An antibody Fv against a (2Fe-2S)-binding protein

The starting design is an antibody Fv modelled against a (2Fe-2S)-binding protein from Actinomycetota, possibly a single domain of it. All structures and binding outcomes here are computed, not measured.

Target: MAASKVATLGELTDAVPHRVEVDGVPVCLVRFGDEVKAIHDTCSHQEWSLTDGGTVYGNEVECSLHGSAFDLDDGRPSSLPATRPIPTFAVEIDGDAVLLDVHAPTNDAPFPDH

Starting design: VH: QVQLQESGPGLVQPSQSLSITCTVSGFSLTSYLMHWVRQSPGKGLEWLGVIINEGATRYNAAFISRLSISKDNSKSQVFFKMNSLQTNDTAIYFCVRANYRSIAMDYWGQGTLVTVSA VL: DVLMTQTPLSLPVSLGDQASISCRSSQTIERISGNTYLEWYLQKPGQSPKLLIYKVSNRFSGVPDRFSGSGSGTDFTLKISRVEAADLGVYYCFQGGKPPQTFGGGTKLEIK

Predicted complex (target, then binder):
């Protein structure tokens, strides 16, 4: 298992979705102080980017297209129209480095077909 | 120490607009949600809306046609504007801080009374 | 809109008594993810509401452990194990999970 550096804490504004791409996988990062959450950036409803206009409210990110929201801990949808979870990733913080391994998701949600 | 202070006009005539400024200290507006809530004898506590870190807003649908919330992070100020006031808009208006993650409204301003009277 | 109904409207107690306040929602406020954003506030005369409990059962910082929240689905309860004078006032429940966010009508905790 090889986590890699995907961002620095200084690049991340609290509660603002931030997109990174790791080995071809788009990832939505959300910072809360010294903690960062990571989920796949593609809404399971209509394949819209969560970081493209998405908003964080509570422990969730809401897609800007139709308002599907996903929990940042387990990727499960928290509001319709989405009904399927999205992949989640464990994040390690080493100094200011944000580390994750997109090949080791923390749930069993299917990756999008892209 | 966390402080929130609403400053409003006090008295407003029907059909006029209301502007309230909430000035905060002891925390950064970039790190918290900011809600507006009002309290009136006829309707009790009513949630009006919230502004989020990047300036996105969510409004109570009953008010969305006449309500605007904005902020200036560098001035530590949140702005509330509501158009077309009527007498049943008489209330105490609160600005309220909330944690992003729990969404719990942990610190409330003292409120400002707005009276709508001809 | 989700209607939050509190009972009783007025709860007379003696100091030292246990108090129990009910809040019922007109529909489930549990999000599909399992999160339930149910909160309790105390408003003393002439003051702004103060947060007591969030996410059903979590006490806010500085809130004594004689306050406890519980419930699920549509039925929620705040309990105060031994009422003190500082606990008197109006209690409100609130749901933040389903827009528009809504408050209950309040329960006044007062001396017999």
């Amino acid at each position: 298992m090889a986590a890699s550096k995907v961002a620095t804490l200084g690049e991340l504004t609290d509660a603002v979705p931030h997109r990174v791409e790791v080995d071809g996988v788009p990832v939505c990062l959300v910072r809360f102080g010294d903690e960062v959450k990571a989920i796949h950036d593609t809404c399971s409803h209509q394949e819209w980017s969560l970081t493209d206009g998405g908003t964080v409210y509570g422990n969730e990110v809401e897609c800007s297209l139709h308002g599907s929201a996903f929990d940042l801990d387990d990727g499960r949808p928290s509001s319709l129209p989405a009904t399927r979870p999205i992949p989640t990733f464990a994040v390690e913080i080493d100094g200011d480095a944000v580390l994750l391994d997109v090949h080791a998701p923390t749930n069993d949600a299917p990756f999008p077909d892209h | 120490q966390v402080q929130l202070q609403e400053s409003g006009p006090g008295l407003v005539q029907p059909s006029q607009s209301l502007s309230i400024t909430c000035t905060v200290s002891g925390f950064s507006l970039t790190s918290y949600l900011m809600h507006w809530v009002r309290q009136s004898p006829g309707k009790g506590l009513e949630w009006l809306g919230v502004i989020i870190n990047e300036g996105a807003t969510r409004y109570n649908a009953a008010f969305i046609s006449r309500l605007s919330i904005s902020k200036d992070n560098s001035k530590s100020q949140v702005f509330f504007k509501m158009n077309s006031l009527q007498t049943n808009d008489t209330a105490i208006y609160f600005c309220v801080r909330a944690n992003y993650r729990s969404i719990a409204m942990d610190y409330w301003g003292q409120g400002t009374l707005v009276t709508v009277s001809a | 809109d989700v209607l939050m109904t509190q009972t009783p409207l007025s709860l007379p107690v003696s100091l030292g008594d246990q108090a129990s306040i009910s809040c019922r929602s007109s529909q489930t406020i549990e999000r599909i993810s399992g999160n339930t954003y149910l909160e309790w506030y105390l408003q003393k005369p002439g003051q702004s509401p103060k947060l007591l409990i969030y996410k059903v059962s979590n006490r806010f910082s500085g809130v004594p452990d004689r306050f406890s929240g519980s419930g699920s689905g549509t039925d929620f309860t705040l309990k105060i194990s031994r009422v003190e004078a500082a606990d008197l006032g109006v209690y409100y429940c609130f749901q933040g999970g389903k827009p528009p966010q809504t408050f209950g009508g309040g329960t006044k905790l007062e001396i017999k």

HC and LC mark the binder's heavy and light chains, each numbered sequentially. The Fv sits over target strands and neighbouring loops. HC Leu33, His35, Val50, Arg58 and Ile103 gather around target Tyr57, to which LC Gln101 hydrogen-bonds. HC Tyr100 and Arg101, in CDR-H3, pair with the backbone of target Gly58 and Asn59, while CDR-L1 lies along target Ser78. The starting design is the first running best.

1. Q: How does HC p.Arg101Asn/p.Ile103Phe look for binding? A: Very poor; predicted binding deteriorates sharply. HC Arg101 forms salt bridges with target Glu35 and Asp73, and HC Ile103 rests against target Tyr57, but the mutant cannot be placed reliably. Lost charge or added bulk could be responsible. The starting design stays.

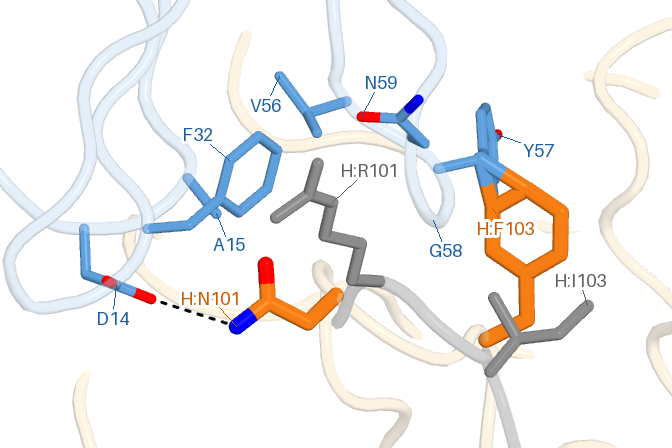
HC p.Arg101Asn/p.Ile103Phe near target Phe32, Tyr57 and Asn59, with old side chains gray, new ones orange and target residues blue. Each close-up shows one of several predicted models, with close polar atoms joined by dashes; the description keeps to bonds found in a majority of the models.

2. Q: Is HC p.Arg101Lys with LC p.Gly97Arg enhancing, neutral or detrimental for affinity? A: Enhancing, by prediction. HC Lys101 keeps the salt bridge to target Glu35 and the backbone bond to Asn59, but gives up Asp73. In CDR-L3, where glycine makes no lasting contact, LC Arg97 lies against target Tyr57 and pairs with Glu60 and Glu62. Both side chains suit acidic surroundings, though neither can take the credit alone. Both enter the running best.

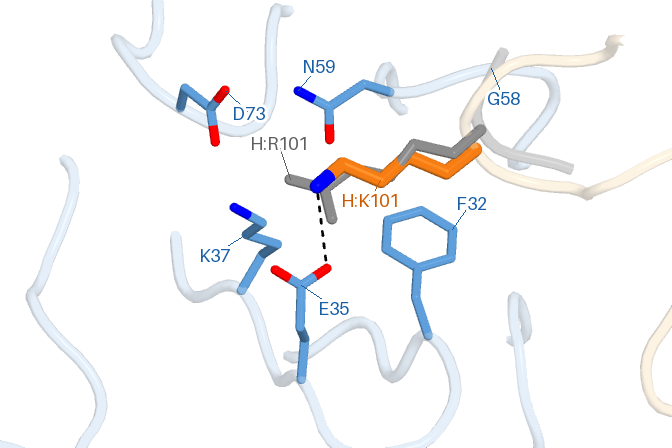
HC p.Arg101Lys with target Phe32, Glu35, Lys37, Asn59 and Asp73.

3. Q: Does LC p.Arg97Gln enhance binding? A: No, predicted binding is about the same. LC Gln97 loses arginine's contact with target Tyr57 and its salt bridges to Glu60 and Glu62. These seem dispensable, perhaps because LC Arg31 and HC Arg58 already serve those glutamates. LC Arg97 is retained.

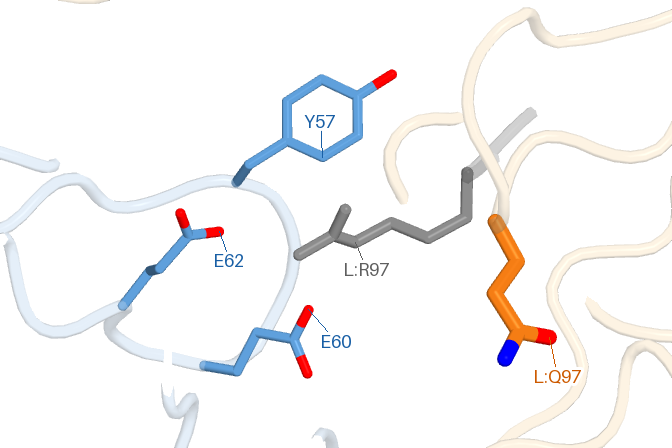
LC p.Arg97Gln with target Tyr57, Glu60 and Glu62.

4. Q: How does HC p.Lys101Tyr look for binding? A: Poor; modelled binding deteriorates. HC Tyr101 still meets target Phe32 and Asn59 but cannot form the salt bridge to Glu35. That attraction appears to outweigh the cost of placing a positive charge near target Lys37. LC Ser33 also loses a backbone bond to target Arg76. The lysine stays.

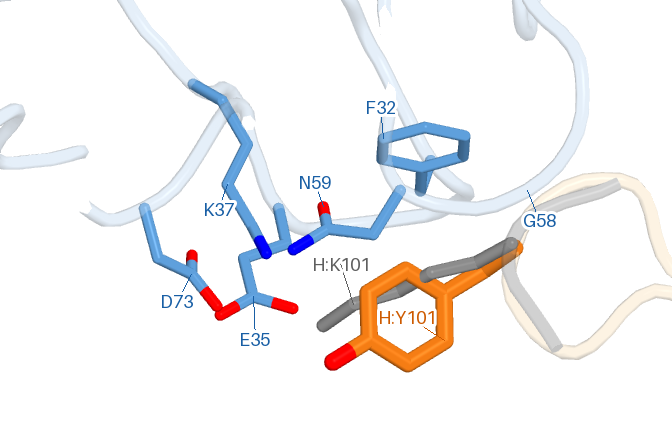
HC p.Lys101Tyr with target Phe32, Glu35, Lys37 and Asn59.

5. Q: How would you classify the effect of HC p.Ser31Ala/p.Tyr100Ser on affinity? A: Roughly neutral in the prediction. HC Ala31, in CDR-H1, cannot keep serine's hydrogen bond to target Asp14. HC Ser100 makes its own bond to Asp14 and keeps the backbone bond to Gly58, while giving up tyrosine's contact with Ala15 and Phe32. The gains and losses may offset each other. Neither change is kept.

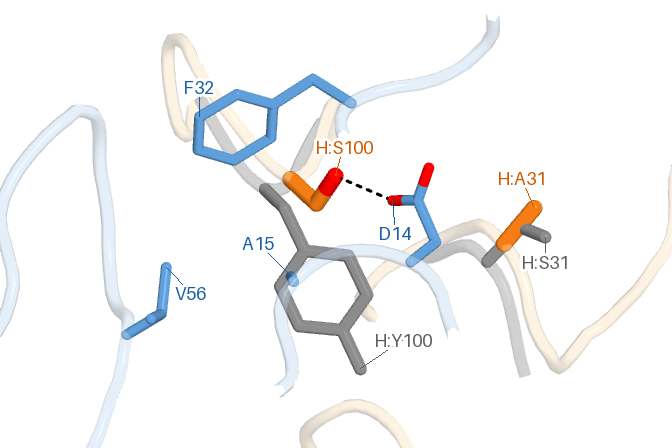
HC p.Ser31Ala/p.Tyr100Ser with target Asp14, Ala15 and Phe32.

6. Q: Does HC p.Leu33Trp/p.Ile103Phe enhance binding? A: No, it greatly reduces predicted binding. HC Leu33 and Ile103 both press against target Tyr57, and with aromatic rings in their place the model finds no trustworthy arrangement. Crowding around the tyrosine is a plausible cause. The running best stands.

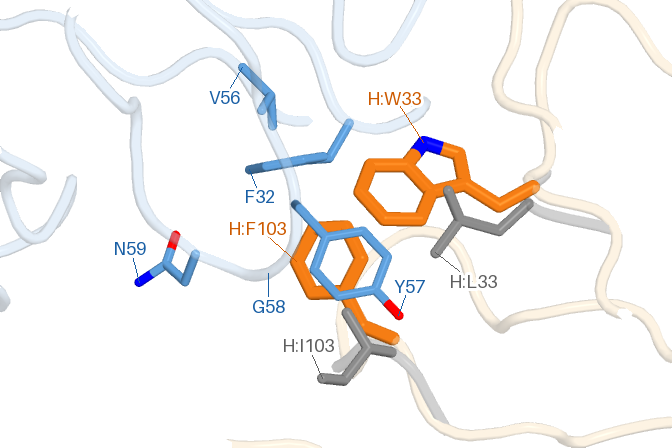
HC p.Leu33Trp/p.Ile103Phe laid onto the earlier design's pose, near target Val56, Tyr57 and Gly58.

7. Q: How does LC p.Ile32Ser look for binding? A: Promising; predicted binding improves. LC Ile32, in CDR-L1, covers target Ser78, Ser79 and Leu80 and makes a backbone bond with Ser78. Serine only grazes target Pro77 to Ser79, while LC Tyr37 gains contact with target Gly58. A smaller side chain may let the light chain settle better against this loop. LC Ser32 joins the running best.

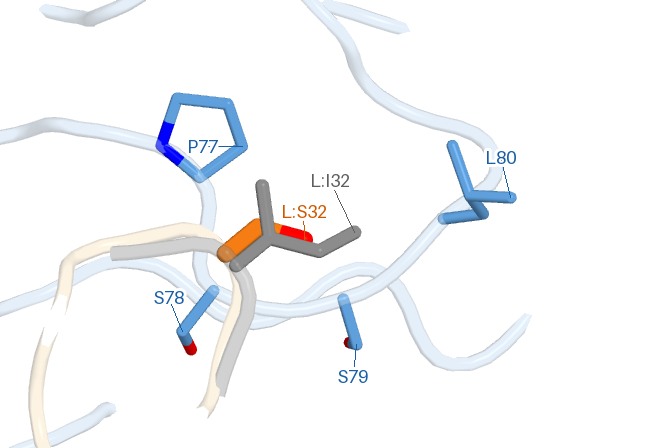
LC p.Ile32Ser with target Pro77, Ser78, Ser79 and Leu80.

8. Q: Is HC p.Arg58Thr with LC p.Ser33Trp enhancing, neutral or detrimental? A: Strongly detrimental to computed affinity. The changes remove the CDR-H2 salt bridge to target Glu62 and put a large ring where serine fits against target Asp71 and Ser78. Either could explain why the mutant's placement becomes uncertain. Both are dropped.

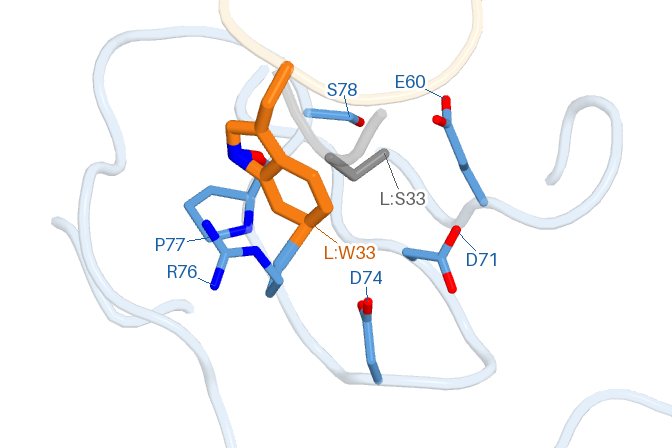
LC p.Ser33Trp with target Asp71, Asp74, Arg76 and Ser78.

9. Q: Does HC p.Glu54Asp/p.Tyr100Phe enhance binding? A: No, predicted binding falls steeply, and no dependable complex emerges. HC Glu54, in CDR-H2, has no persistent target contact in the running best, and phenylalanine preserves the ring that meets target Ala15 and Phe32. The contacts do not explain this loss. Neither change is kept.

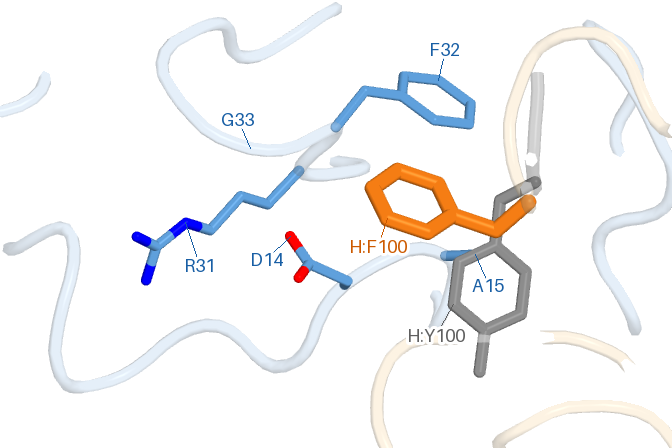
HC p.Tyr100Phe with target Asp14, Ala15 and Phe32.

10. Q: How does HC p.Tyr100Val look for binding? A: Unremarkable, with predicted binding essentially unchanged. Valine still reaches target Ala15 and Phe32, though the backbone bond to Gly58 goes. HC Asn53 and Arg58 gain hydrogen bonds to target Asp14 and Thr55 respectively, while HC Ser31 loses its bond to Asp14. An aromatic ring seems unnecessary here, but the running best keeps its tyrosine.

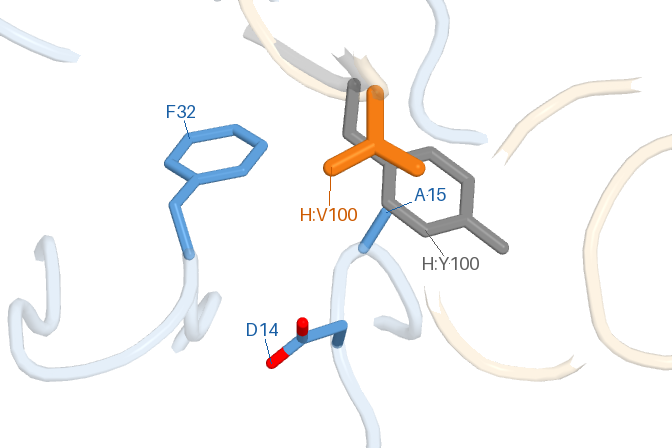
HC p.Tyr100Val with target Asp14, Ala15 and Phe32.

11. Q: How would you classify HC p.Leu33Glu with LC p.Ser32Ala? A: Highly detrimental to predicted affinity, leaving no credible binding arrangement. LC Ser32 only skims the target, whereas HC Leu33 lies against target Tyr57. A negative charge beside that ring, on an already acidic surface, is the likelier cause, though it is not tested alone. The running best stands.

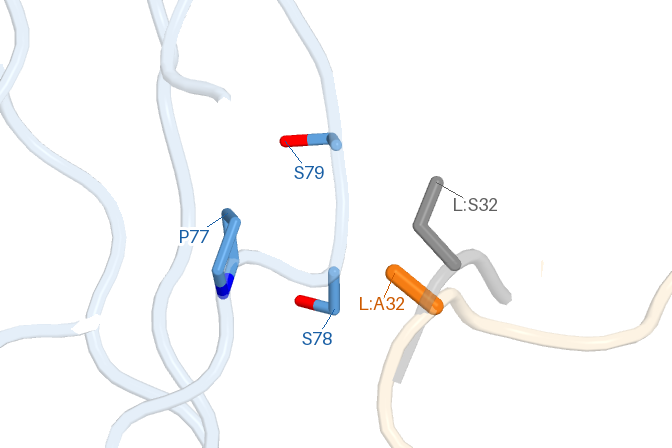
LC p.Ser32Ala laid onto the earlier design's pose, with target Pro77, Ser78 and Ser79.

12. Q: Does LC p.Arg31Asn/p.Ser33Phe enhance binding? A: No, it sharply reduces modelled binding. Asparagine cannot reproduce the salt bridge from LC Arg31 to target Glu60, and phenylalanine adds bulk beside target Asp71 and Ser78. The mutant has no reliable fit, so the changes cannot be told apart. Both are dropped.

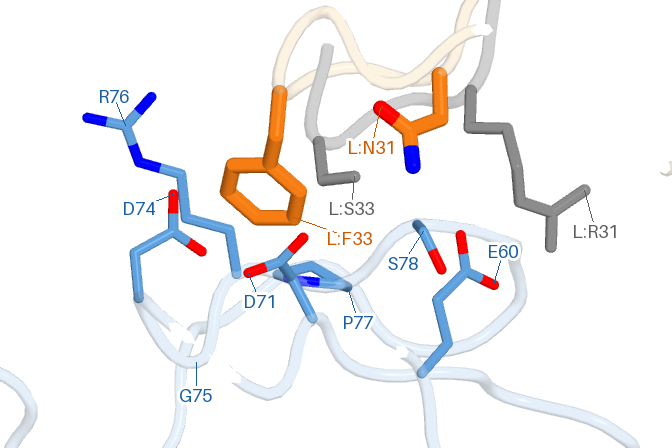
LC p.Arg31Asn/p.Ser33Phe laid onto the earlier design's pose, with target Glu60, Asp71 and Ser78.

13. Q: How does HC p.Arg58Tyr look for binding? A: Very poor; predicted binding deteriorates badly. This change alone removes the arginine that pairs with target Glu62 and leaves the complex poorly defined. Together with the threonine in mutant 8, it suggests a need for a long, positive side chain here. HC Arg58 stays.

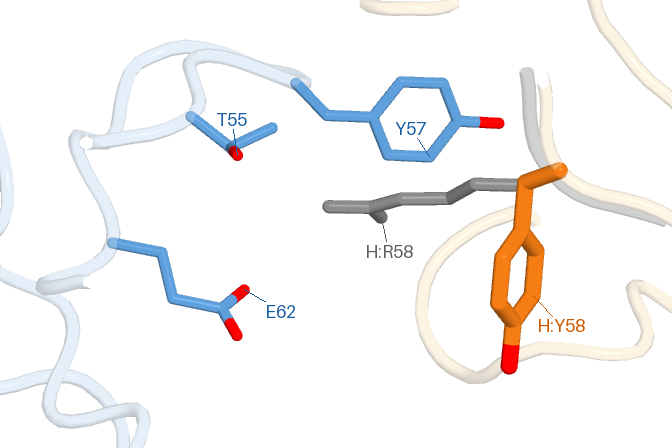
HC p.Arg58Tyr laid onto the earlier design's pose, with target Thr55, Tyr57 and Glu62.

14. Q: Is HC p.Ile103Val with LC p.Ser33Gly enhancing, neutral or detrimental? A: Enhancing for predicted affinity. HC Val103 keeps isoleucine's contact with target Tyr57. LC Gly33 merely brushes target Asp71 and Asp74, where serine rests against Asp71 and Ser78. Meanwhile LC Ser32 gains contact with target Arg76, HC Asn53 bonds to the backbone of target Asp14, and HC Ile52 leaves Tyr57. Less bulk may allow a better fit, though neither change is isolated. Both enter the running best.

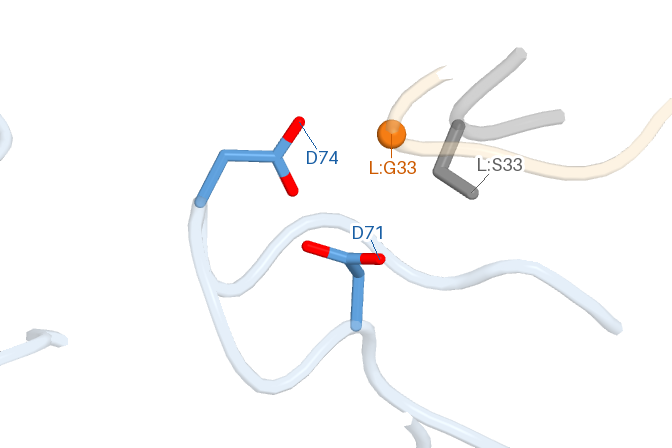
LC p.Ser33Gly with target Asp71 and Asp74, the old binder laid onto the new pose.

15. Q: Does HC p.Tyr100Phe with LC p.Pro99Arg enhance binding? A: No, it reduces predicted binding. HC Phe100 keeps tyrosine's contacts and also touches target Asp14. In CDR-L3, LC Arg99 adds a salt bridge to target Glu62 where proline has no steady partner. However, HC Ser31, HC Asn53 and LC Arg31 lose contacts with target Asp14, Val16 and Glu60 respectively. Removing proline may unsettle the loop, but phenylalanine is also in mutant 9 and cannot be cleared. Neither is kept.

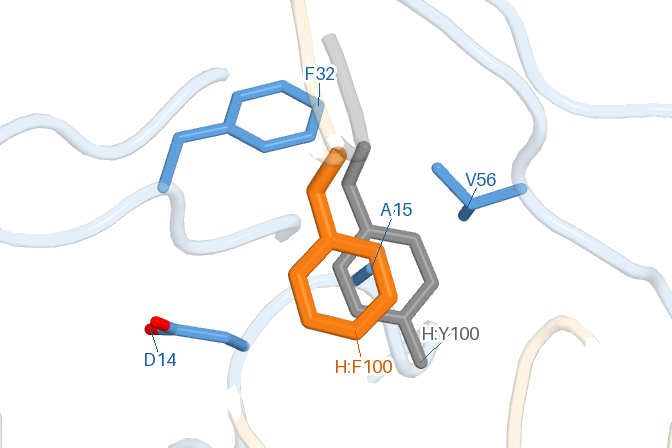
HC p.Tyr100Phe with target Asp14, Ala15, Phe32 and Val56.

16. Q: How does HC p.Leu33Ala with LC p.Gln101His look for binding? A: Very poor; computed binding deteriorates greatly. HC Ala33 no longer reaches target Tyr57, and LC His101 only grazes it, losing glutamine's hydrogen bond. LC Ser32 also slips from target Arg76 and Ser78. Loosening the hold on Tyr57 from both chains probably explains the drop. The running best stands.

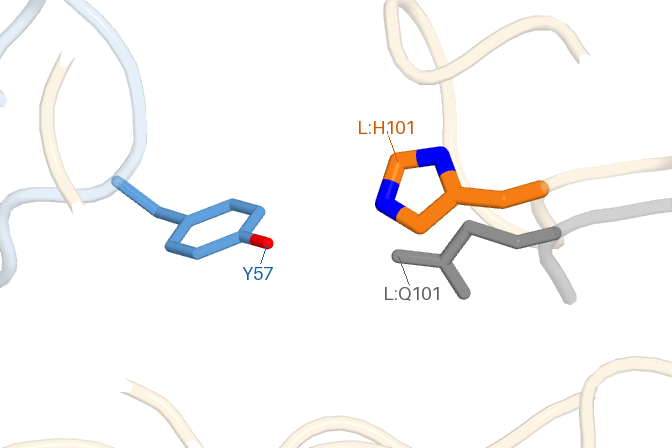
LC p.Gln101His with target Tyr57.

17. Q: How would you classify HC p.Leu33Arg/p.Glu54Lys? A: Strongly detrimental to predicted affinity. Long, positive side chains replace the leucine against target Tyr57 and the glutamate now touching Val16, and the model cannot settle on a complex. Charge may be ill suited to these nonpolar contacts, even on an acidic target. Neither change is kept.

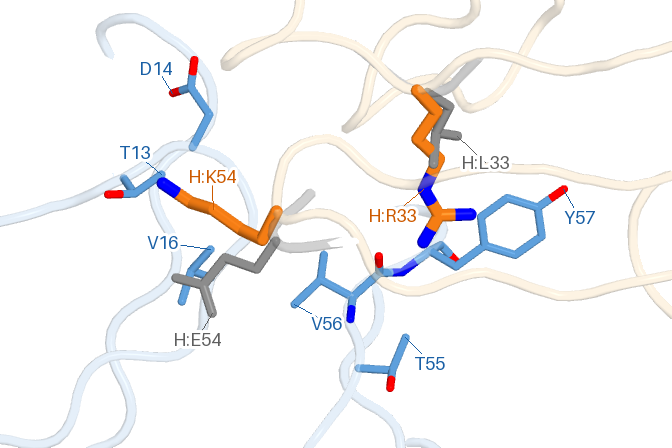
HC p.Leu33Arg/p.Glu54Lys laid onto the earlier design's pose, with target Asp14, Val16 and Tyr57.

The overall best is mutant 14, carrying HC p.Arg101Lys/p.Ile103Val and LC p.Ile32Ser/p.Ser33Gly/p.Gly97Arg. Its interface is modelled with confidence, and its predicted binding is far better than the starting design's.

Final design: VH: QVQLQESGPGLVQPSQSLSITCTVSGFSLTSYLMHWVRQSPGKGLEWLGVIINEGATRYNAAFISRLSISKDNSKSQVFFKMNSLQTNDTAIYFCVRANYKSVAMDYWGQGTLVTVSA VL: DVLMTQTPLSLPVSLGDQASISCRSSQTIERSGGNTYLEWYLQKPGQSPKLLIYKVSNRFSGVPDRFSGSGSGTDFTLKISRVEAADLGVYYCFQGRKPPQTFGGGTKLEIK

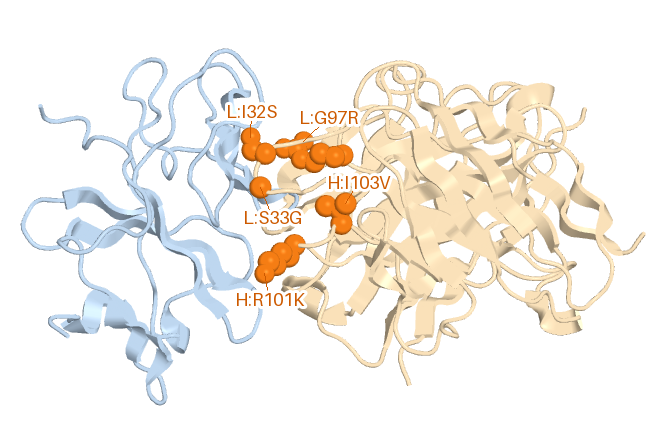
The whole final complex, with the target pale blue, the binder pale orange and side chains that differ from the start as orange spheres.

The predictions favor a snug enclosure for target Tyr57, with aliphatic side chains at HC 33 and 103, HC His35 alongside, and a hydrogen bond from LC Gln101. Every mutant that replaces HC Leu33 or puts phenylalanine at HC 103 fares much worse, although always with a second change.

They also favor well-placed positive charges: HC Arg58 against target Glu62, HC Lys101 against Glu35 and, less certainly, LC Arg31 against Glu60. Extra salt bridges promise little, since LC 97 does about as well with glutamine. HC 100 accepts valine as well as tyrosine.

Along the target loop from Asp74 to Ser79, the predictions favor small residues, serine at LC 32 and probably glycine at LC 33. They argue against large rings at LC 33, against bulk, charge or a gap at HC 33, and against neutral replacements at HC 58 or 101.